Side-chain edits in a minibinder directed at a YcgR PilZN domain-containing protein

The target is a bacterial protein annotated as a type III secretion system flagellar brake protein containing a YcgR PilZN domain. The site is a patch of β-strands and their adjoining loops. No laboratory measurement is involved: all structures are predicted, and every effect is judged by computation.

Target sequence: MSEQSDFILRTAGLFAGSTLGGFGLMKLFTRKKPPVPEINAVLRIVTSGAAYRSHFVGVTPEGWTFTPPLQRDNYVPLKVGEPMIVETVMAGGVMIFQTFLKARHERPSILVAAVPKTWRLEDRRDALRIGEVGHLQTKLDGDRVGLIDISACGARIRSQAARTPGDRVKLEIAGMAEAIYAWVLDTTRKGDRYVVRLRFEEAADLQGLMA

Starting binder, 94 residues: SEYPFEYLAFNAYMIQKGLPPGLIKRLAKMFEQIYVENSTPEEKREIERLLRSGDMEGLERFIRRMAEKLGLDDEELIEELIETLREFVEARRQ

Predicted starting complex, target first:
Amino acid sequence: MSEQSDFILRTAGLFAGSTLGGFGLMKLFTRKKPPVPEINAVLRIVTSGAAYRSHFVGVTPEGWTFTPPLQRDNYVPLKVGEPMIVETVMAGGVMIFQTFLKARHERPSILVAAVPKTWRLEDRRDALRIGEVGHLQTKLDGDRVGLIDISACGARIRSQAARTPGDRVKLEIAGMAEAIYAWVLDTTRKGDRYVVRLRFEEAADLQGLMA
Amino acid sequence: SEYPFEYLAFNAYMIQKGLPPGLIKRLAKMFEQIYVENSTPEEKREIERLLRSGDMEGLERFIRRMAEKLGLDDEELIEELIETLREFVEARRQ
Repeated sequence: MSEQSDFILRTAGLFAGSTLGGFGLMKLFTRKKPPVPEINAVLRIVTSGAAYRSHFVGVTPEGWTFTPPLQRDNYVPLKVGEPMIVETVMAGGVMIFQTFLKARHERPSILVAAVPKTWRLEDRRDALRIGEVGHLQTKLDGDRVGLIDISACGARIRSQAARTPGDRVKLEIAGMAEAIYAWVLDTTRKGDRYVVRLRFEEAADLQGLMA
Repeated sequence: SEYPFEYLAFNAYMIQKGLPPGLIKRLAKMFEQIYVENSTPEEKREIERLLRSGDMEGLERFIRRMAEKLGLDDEELIEELIETLREFVEARRQ
């Protein structure tokens, strides 16, 4: 009888809402195969300094393959070893995974990422956004910002300054006991402000906002 | 499932060429059935040789033989697969 079998069987339940007891165990025991995207699935790749679009090609013994990412008609030069966070839509919801560029091939140009060891699939029902939160005092890396909406998995904020996609940031919201660490997914100018979309590293407990 | 490089190269070609997503899915599935799922090792080596050499007449015969063997009767899709493979092979000759 294996104690690790029990942890493996529970890994699917650890993505949402399990913030205190599951982090270390999830990292150690989340070795189940990640769900594989469909061919041509749009991949949103977040890496140092930017976010890019690519398409899933398939699986090889080397890893997962995708087309070279584009930004405005130009291919983006990703380096081998470069870490990336990938977001893609699936039948089961939105998949987010962490990986790195492992290799590239030519003729045709195909990039290879390591098979993700860290991933989560967010059920759209679990990512319900709360939109009446603009009154909450909110700081992003110590800077005062507006909170547009929030879910267990992410937030949109209004900032005077653009934020760099791929950056790791600290979100502090009045009413929450702990800061939320997040990745910047994109920044969009809207009028004289920026809307910044964040993806949380760990699911957030929103109970403090319900008071 | 892990796939041979030549299969993935064809898939990447279709994506980068910008074919309609529904067509890409149907062609990729039919080619998977012929080249990956239902081929013997000898048949895999044969199609890989045909793709690398650019033997388009041989490739068409191979696809039609495998379609008959497997009972694939969507003739319009078979013809589209052959034409798309021809374009893929021609693009690689550059």

The binder's N-terminal loop lies along target V59 to P61, its first helix crosses the strands around target V57, and its second helix meets target E38 and I39. Each variant is made from, and compared with, the best design so far, called the baseline.

The edit S1D replaces a terminal serine that only grazes target V59. In the prediction, the complex seems just as tightly bound, and the baseline stands. Aspartate makes the same glancing contact, suggesting that this position contributes little.

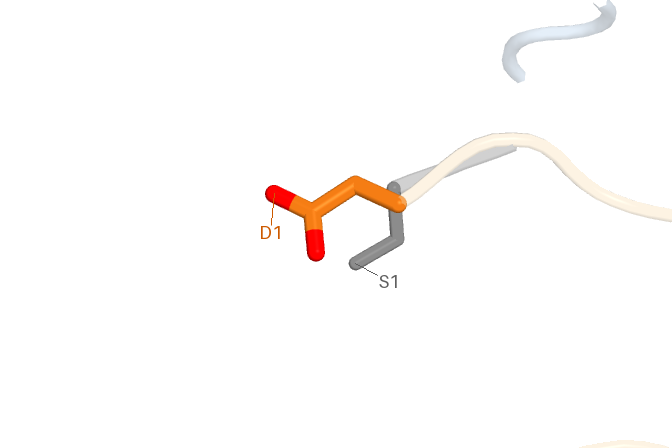
S1D, with no target residue near enough to draw; close-ups show old side chains in gray, new ones in orange and target residues in blue. Only one of the repeated predictions is pictured each time, with dashes for its possible hydrogen bonds; the description keeps to bonds found in a majority of the models.

A12I changes a first-helix alanine resting against target V57 and I110. Of the two designs, the better predicted binder is the baseline. The variant has no reliable placement on the target, so its contacts cannot be read. The space probably fits a methyl group but not a branched side chain.

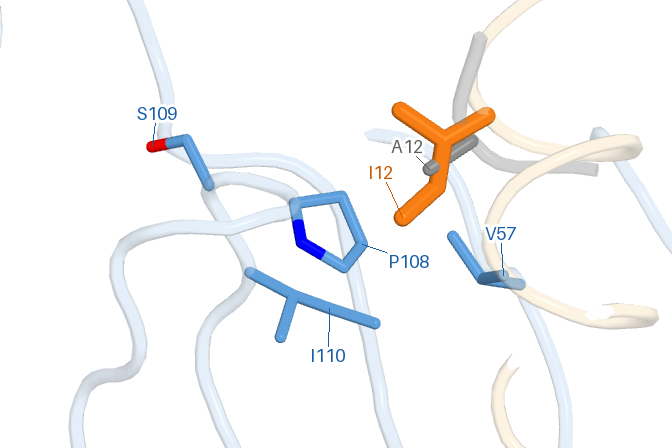
A12I beside target V57, P108, S109 and I110.

F5Y adds a hydroxyl to a first-helix ring that lies against target H105 and I110. Set against the baseline, the variant is predicted to be an equivalent binder and is not kept. Tyrosine retains H105 but not I110, and its hydroxyl apparently brings no net benefit.

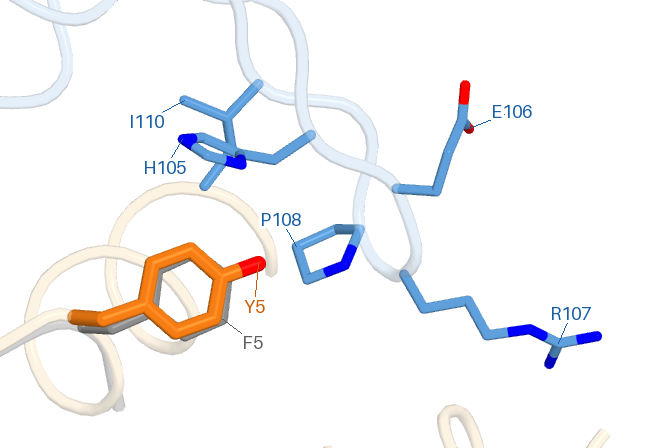
F5Y with target H105, E106, R107, P108 and I110.

L8Y alters a first-helix leucine lying over target V57, G58 and T60. This variant is predicted to bind more loosely and is dropped. No dependable binding mode emerges. Glycine leaves a shallow hollow on a strand, and a tyrosine ring may be too large for it.

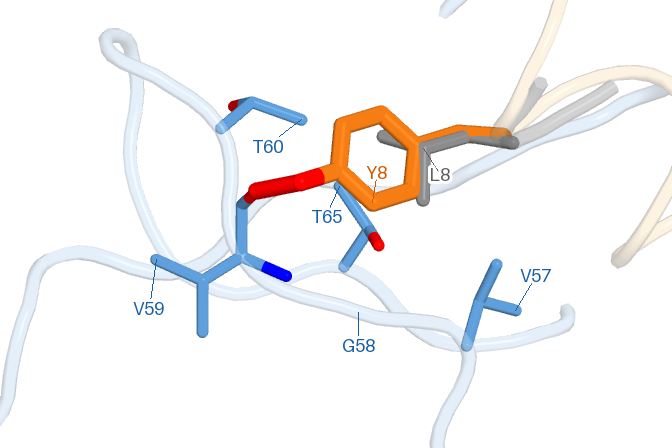
L8Y over target V57, G58, V59, T60 and T65.

E2V and Y3G together change the N-terminal loop, where the glutamate touches target T60 and P61 and the tyrosine forms a backbone-to-backbone hydrogen bond with target V59. The predicted effect on affinity is strongly beneficial, and the pair enters the baseline. Both positions keep their partners, so the contacts alone do not explain the gain. Valine may suit the nonpolar surfaces of threonine and proline better than a charged group, and glycine may let the backbone settle, but neither edit can be credited separately.

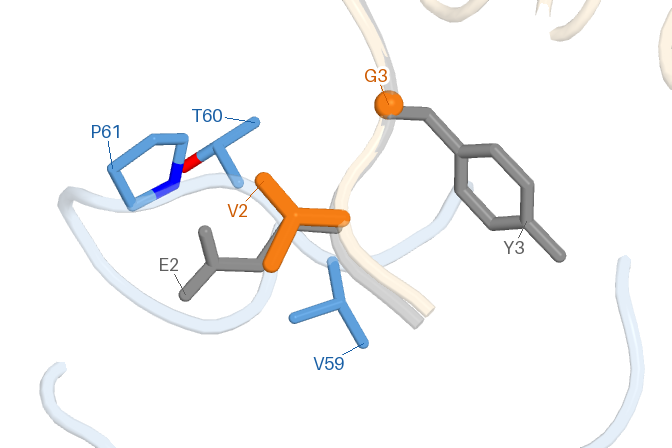
E2V and Y3G alongside target V59, T60 and P61.

A9V replaces a first-helix alanine that meets target P108. The model suggests that the binder may well bind less avidly, so alanine stays. Valine still touches P108, but binder F5 loses target H105 and binder Q16 loses target T67, while binder A28 gains target I39. The added bulk seems to shift the helix on the site.

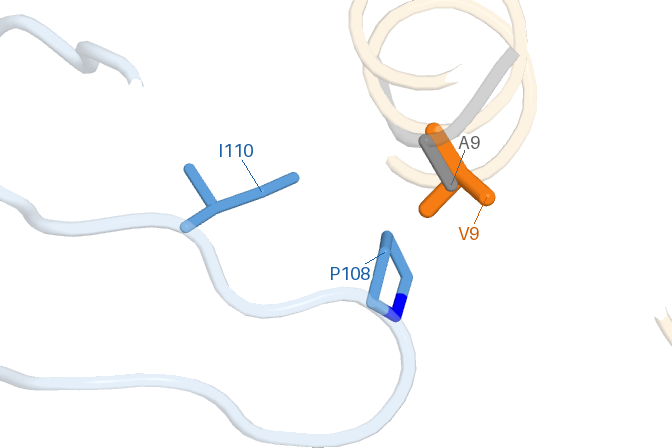
A9V near target P108 and I110.

I15Y changes a first-helix isoleucine nestled among target N40, H55, V57 and T67. The modelled complex seems much more loosely bound, and the edit is discarded. The variant cannot be placed with confidence, plausibly because a long, rigid ring does not fit where the compact isoleucine sits.

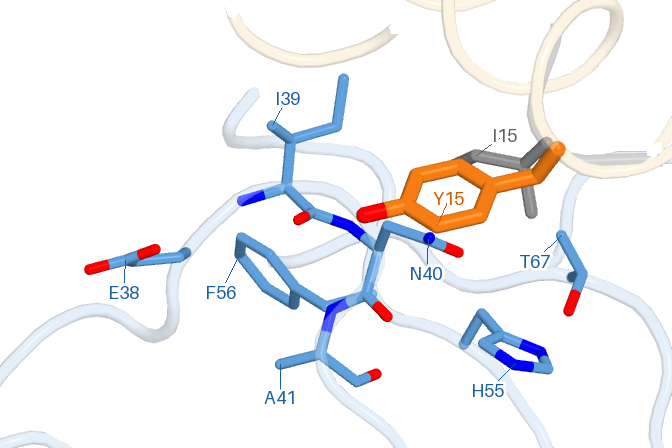
I15Y, overlaid on the earlier design's pose, with target E38, I39, N40, A41, H55, F56 and T67.

Q16M replaces the neighbouring glutamine, which leans on target T67. Neither variant nor baseline is the better predicted binder, so glutamine remains. Methionine also reaches T67, suggesting that a flexible side chain of this length serves with or without an amide.

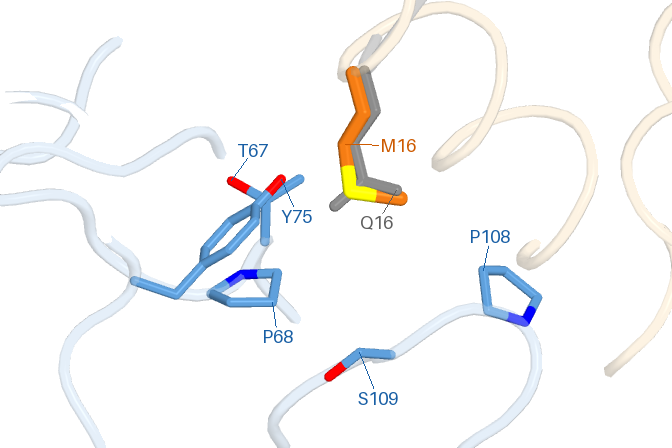
Q16M with target T67, P68, Y75, P108 and S109.

L8I returns to the binder leucine over target V57, G58 and T60. Relative to the baseline, the variant is a stronger predicted binder, and it becomes the new baseline. Isoleucine keeps G58 and T60 and trades V57 for target T65. With size and hydrophobicity essentially unchanged, branching nearer the backbone probably gives a better fit.

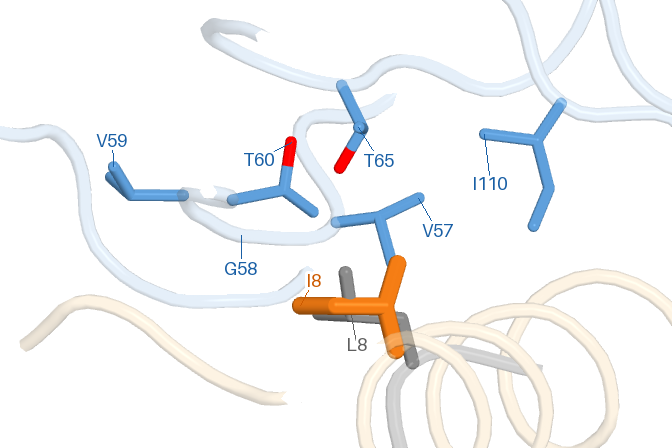
L8I over target V57, G58, V59, T60, T65 and I110.

I15N is combined with R92A. In the current baseline, binder I15 touches target I39, N40, H55, V57 and T67, while binder R92, in the fifth helix, only brushes target R107. The variant is expected to bind far more loosely and is set aside. It has no trustworthy pose. Putting a polar amide into a well-packed position is the likelier cause, although the edits are not separated.

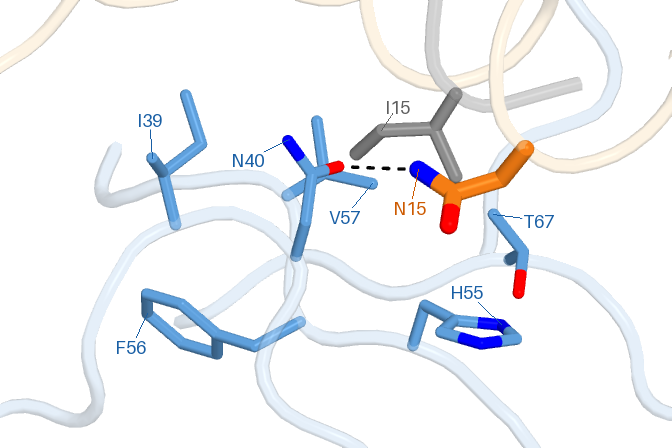
I15N among target I39, N40, H55, F56, V57 and T67.

A9V is next paired with K25N, changing both the alanine against target P108 and a second-helix lysine that forms a salt bridge with target E38. The expected effect on affinity is detrimental, and neither edit is kept. Valine retains P108, whereas the neutral asparagine only skims target E38 and I39. Binder F5 loses target I110 and binder Q16 loses target T67, while binder I24 and A28 gain target N40 and I39, respectively. Since A9V alone is already unfavorable, the cost of losing the salt bridge remains uncertain.

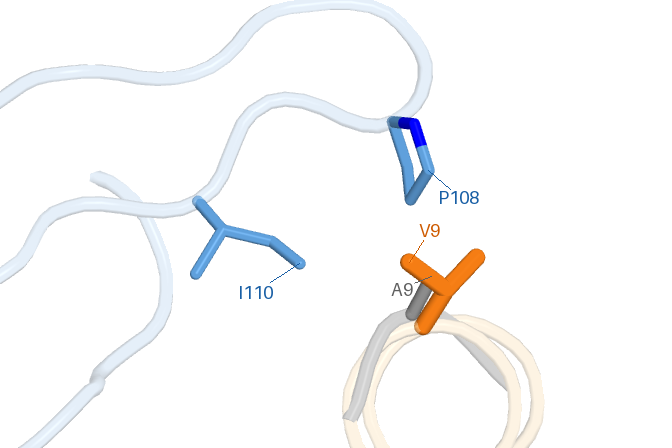
A9V, from the paired variant, near target P108 and I110.

I8F replaces the binder isoleucine that contacts target G58, T60 and T65. By the prediction, the binder may well bind much less avidly, and isoleucine stays. The ring covers target V57 through T60, but binder G3 loses its backbone hydrogen bond to target V59 and binder Q16 loses target T67. An aromatic group here probably props the binder away from the strand, which would also fit the result for L8Y.

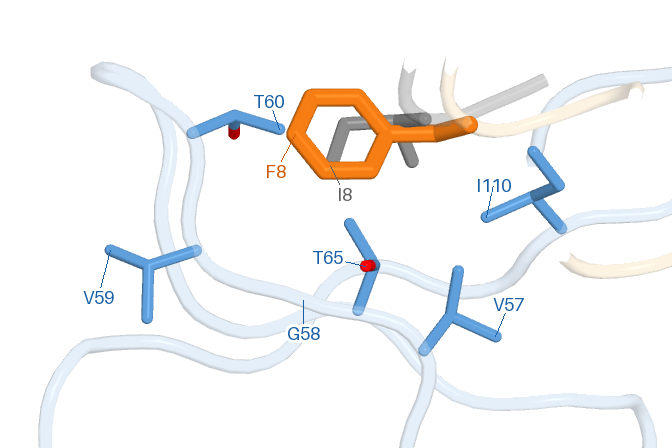
I8F over target V57, G58, V59, T60, T65 and I110.

N11L and I15F change a first-helix asparagine touching target I39 and the isoleucine set among target I39, N40, H55, V57 and T67. The computed complex seems far more loosely bound, so the baseline is unchanged. No credible pose is obtained. Crowding by a ring at binder position 15 would agree with I15Y, but N11L may also contribute.

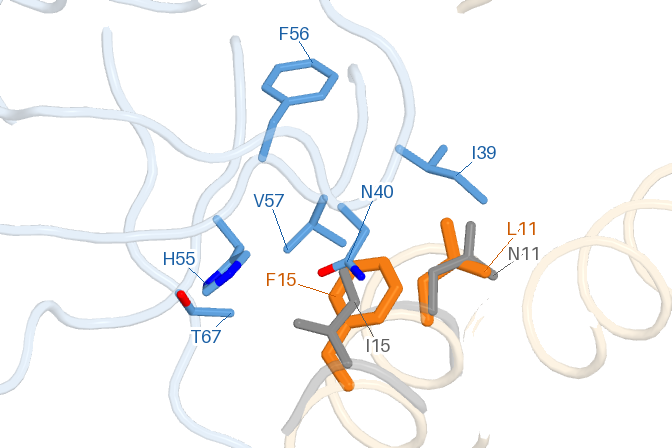
I15F and N11L with target I39, N40, H55, F56, V57 and T67.

V2S and N11V alter the loop valine against target T60 and P61 and the asparagine against target I39. Between this variant and the baseline, the prediction prefers the baseline, which is retained. Serine makes no consistent target contact, the new valine meets target V57 instead of I39, and binder I15 and I24 both lose I39 as well. Weaker packing in either region could be responsible.

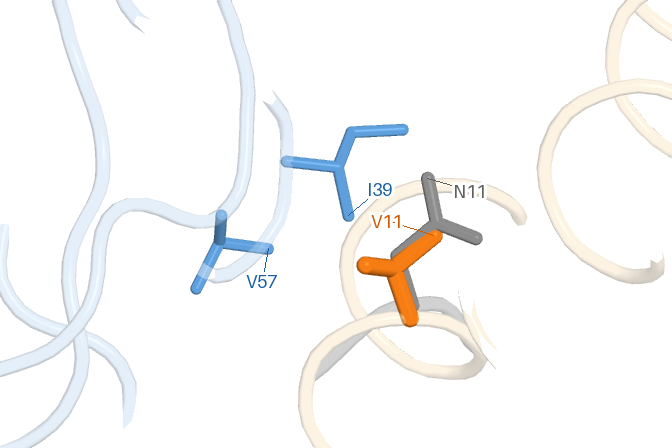
N11V near target I39 and V57.

P21H replaces a second-helix proline that makes only slight contact with target N40. Compared with the baseline, the variant is predicted to be a stronger binder, and the edit is carried forward. Histidine forms a hydrogen bond with N40, which proline's side chain cannot do. This bond probably accounts for the gain, even though binder I15 loses target I39.

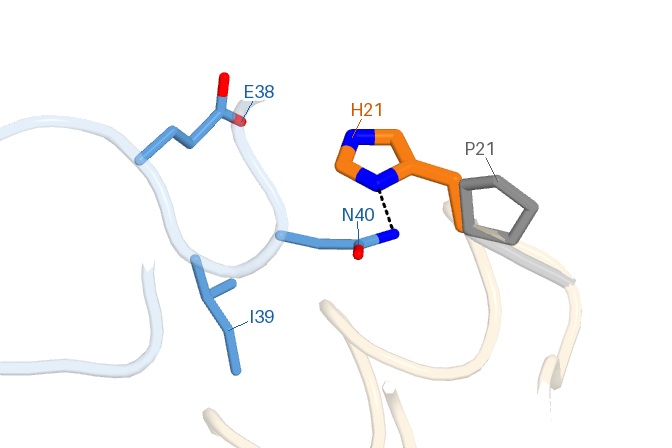
P21H beside target E38, I39 and N40.

G3N changes the loop glycine whose backbone is hydrogen bonded to that of target V59. The variant is predicted to bind much like the baseline, so glycine is kept. Asparagine preserves that bond and adds a side-chain hydrogen bond to the V59 backbone, and binder I8 gains target V57. These additions bring no evident benefit, perhaps because an exposed amide is equally well satisfied by water.

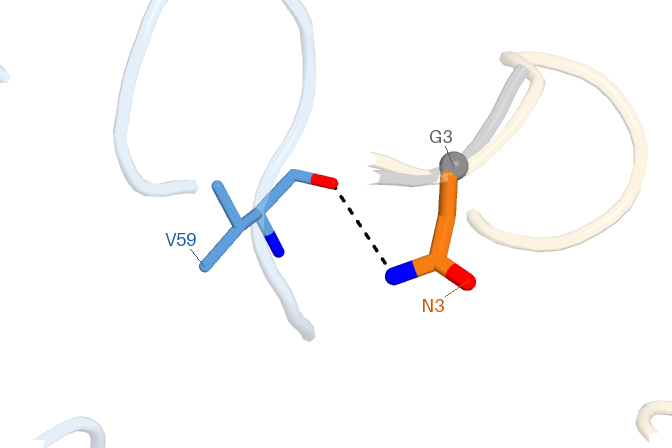
G3N next to target V59.

The best design overall carries E2V, Y3G, L8I and P21H, and is predicted to bind far better than the starting design. Its interface is modelled with confidence and includes a hydrogen bond from binder Q16 to the backbone of target S109.

Final binder: SVGPFEYIAFNAYMIQKGLPHGLIKRLAKMFEQIYVENSTPEEKREIERLLRSGDMEGLERFIRRMAEKLGLDDEELIEELIETLREFVEARRQ

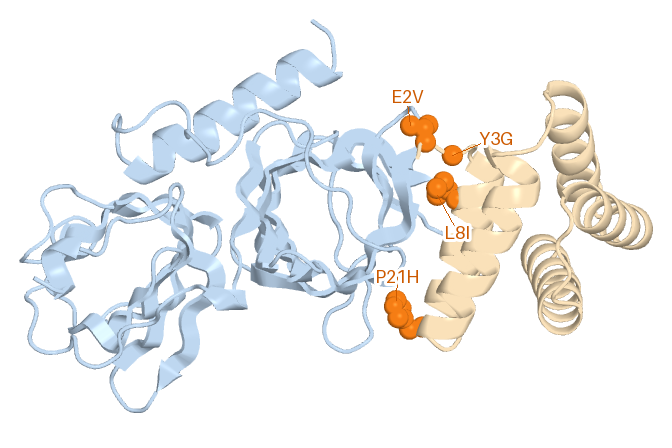
The final complex, with the target in pale blue, the binder in pale orange and side chains that differ from the start as orange spheres.

The predictions favor a binder whose first helix lies close against the target's strands and presents compact side chains. Isoleucine is preferred at binder position 8, over target G58, T60 and T65, and at position 15, among target N40, H55, V57 and T67. Alanine suits positions 9 and 12, which face target P108 and the V57 and I110 pair, respectively. The changes to avoid are aromatic rings at 8 or 15, branched bulk at 9 or 12 and, less certainly, a polar residue at 15.

Around this core, the predictions favor valine at binder position 2 against target T60 and P61, together with glycine or asparagine at position 3, whose backbone pairs with target V59. Histidine at 21 provides a hydrogen bond to target N40. Binder N11 and I24 against target I39, and K25 opposite target E38, are reasonable to keep, although no variant isolates their contributions. Binder positions 1, 5 and 16 tolerate the substitutions tried, with no predicted gain.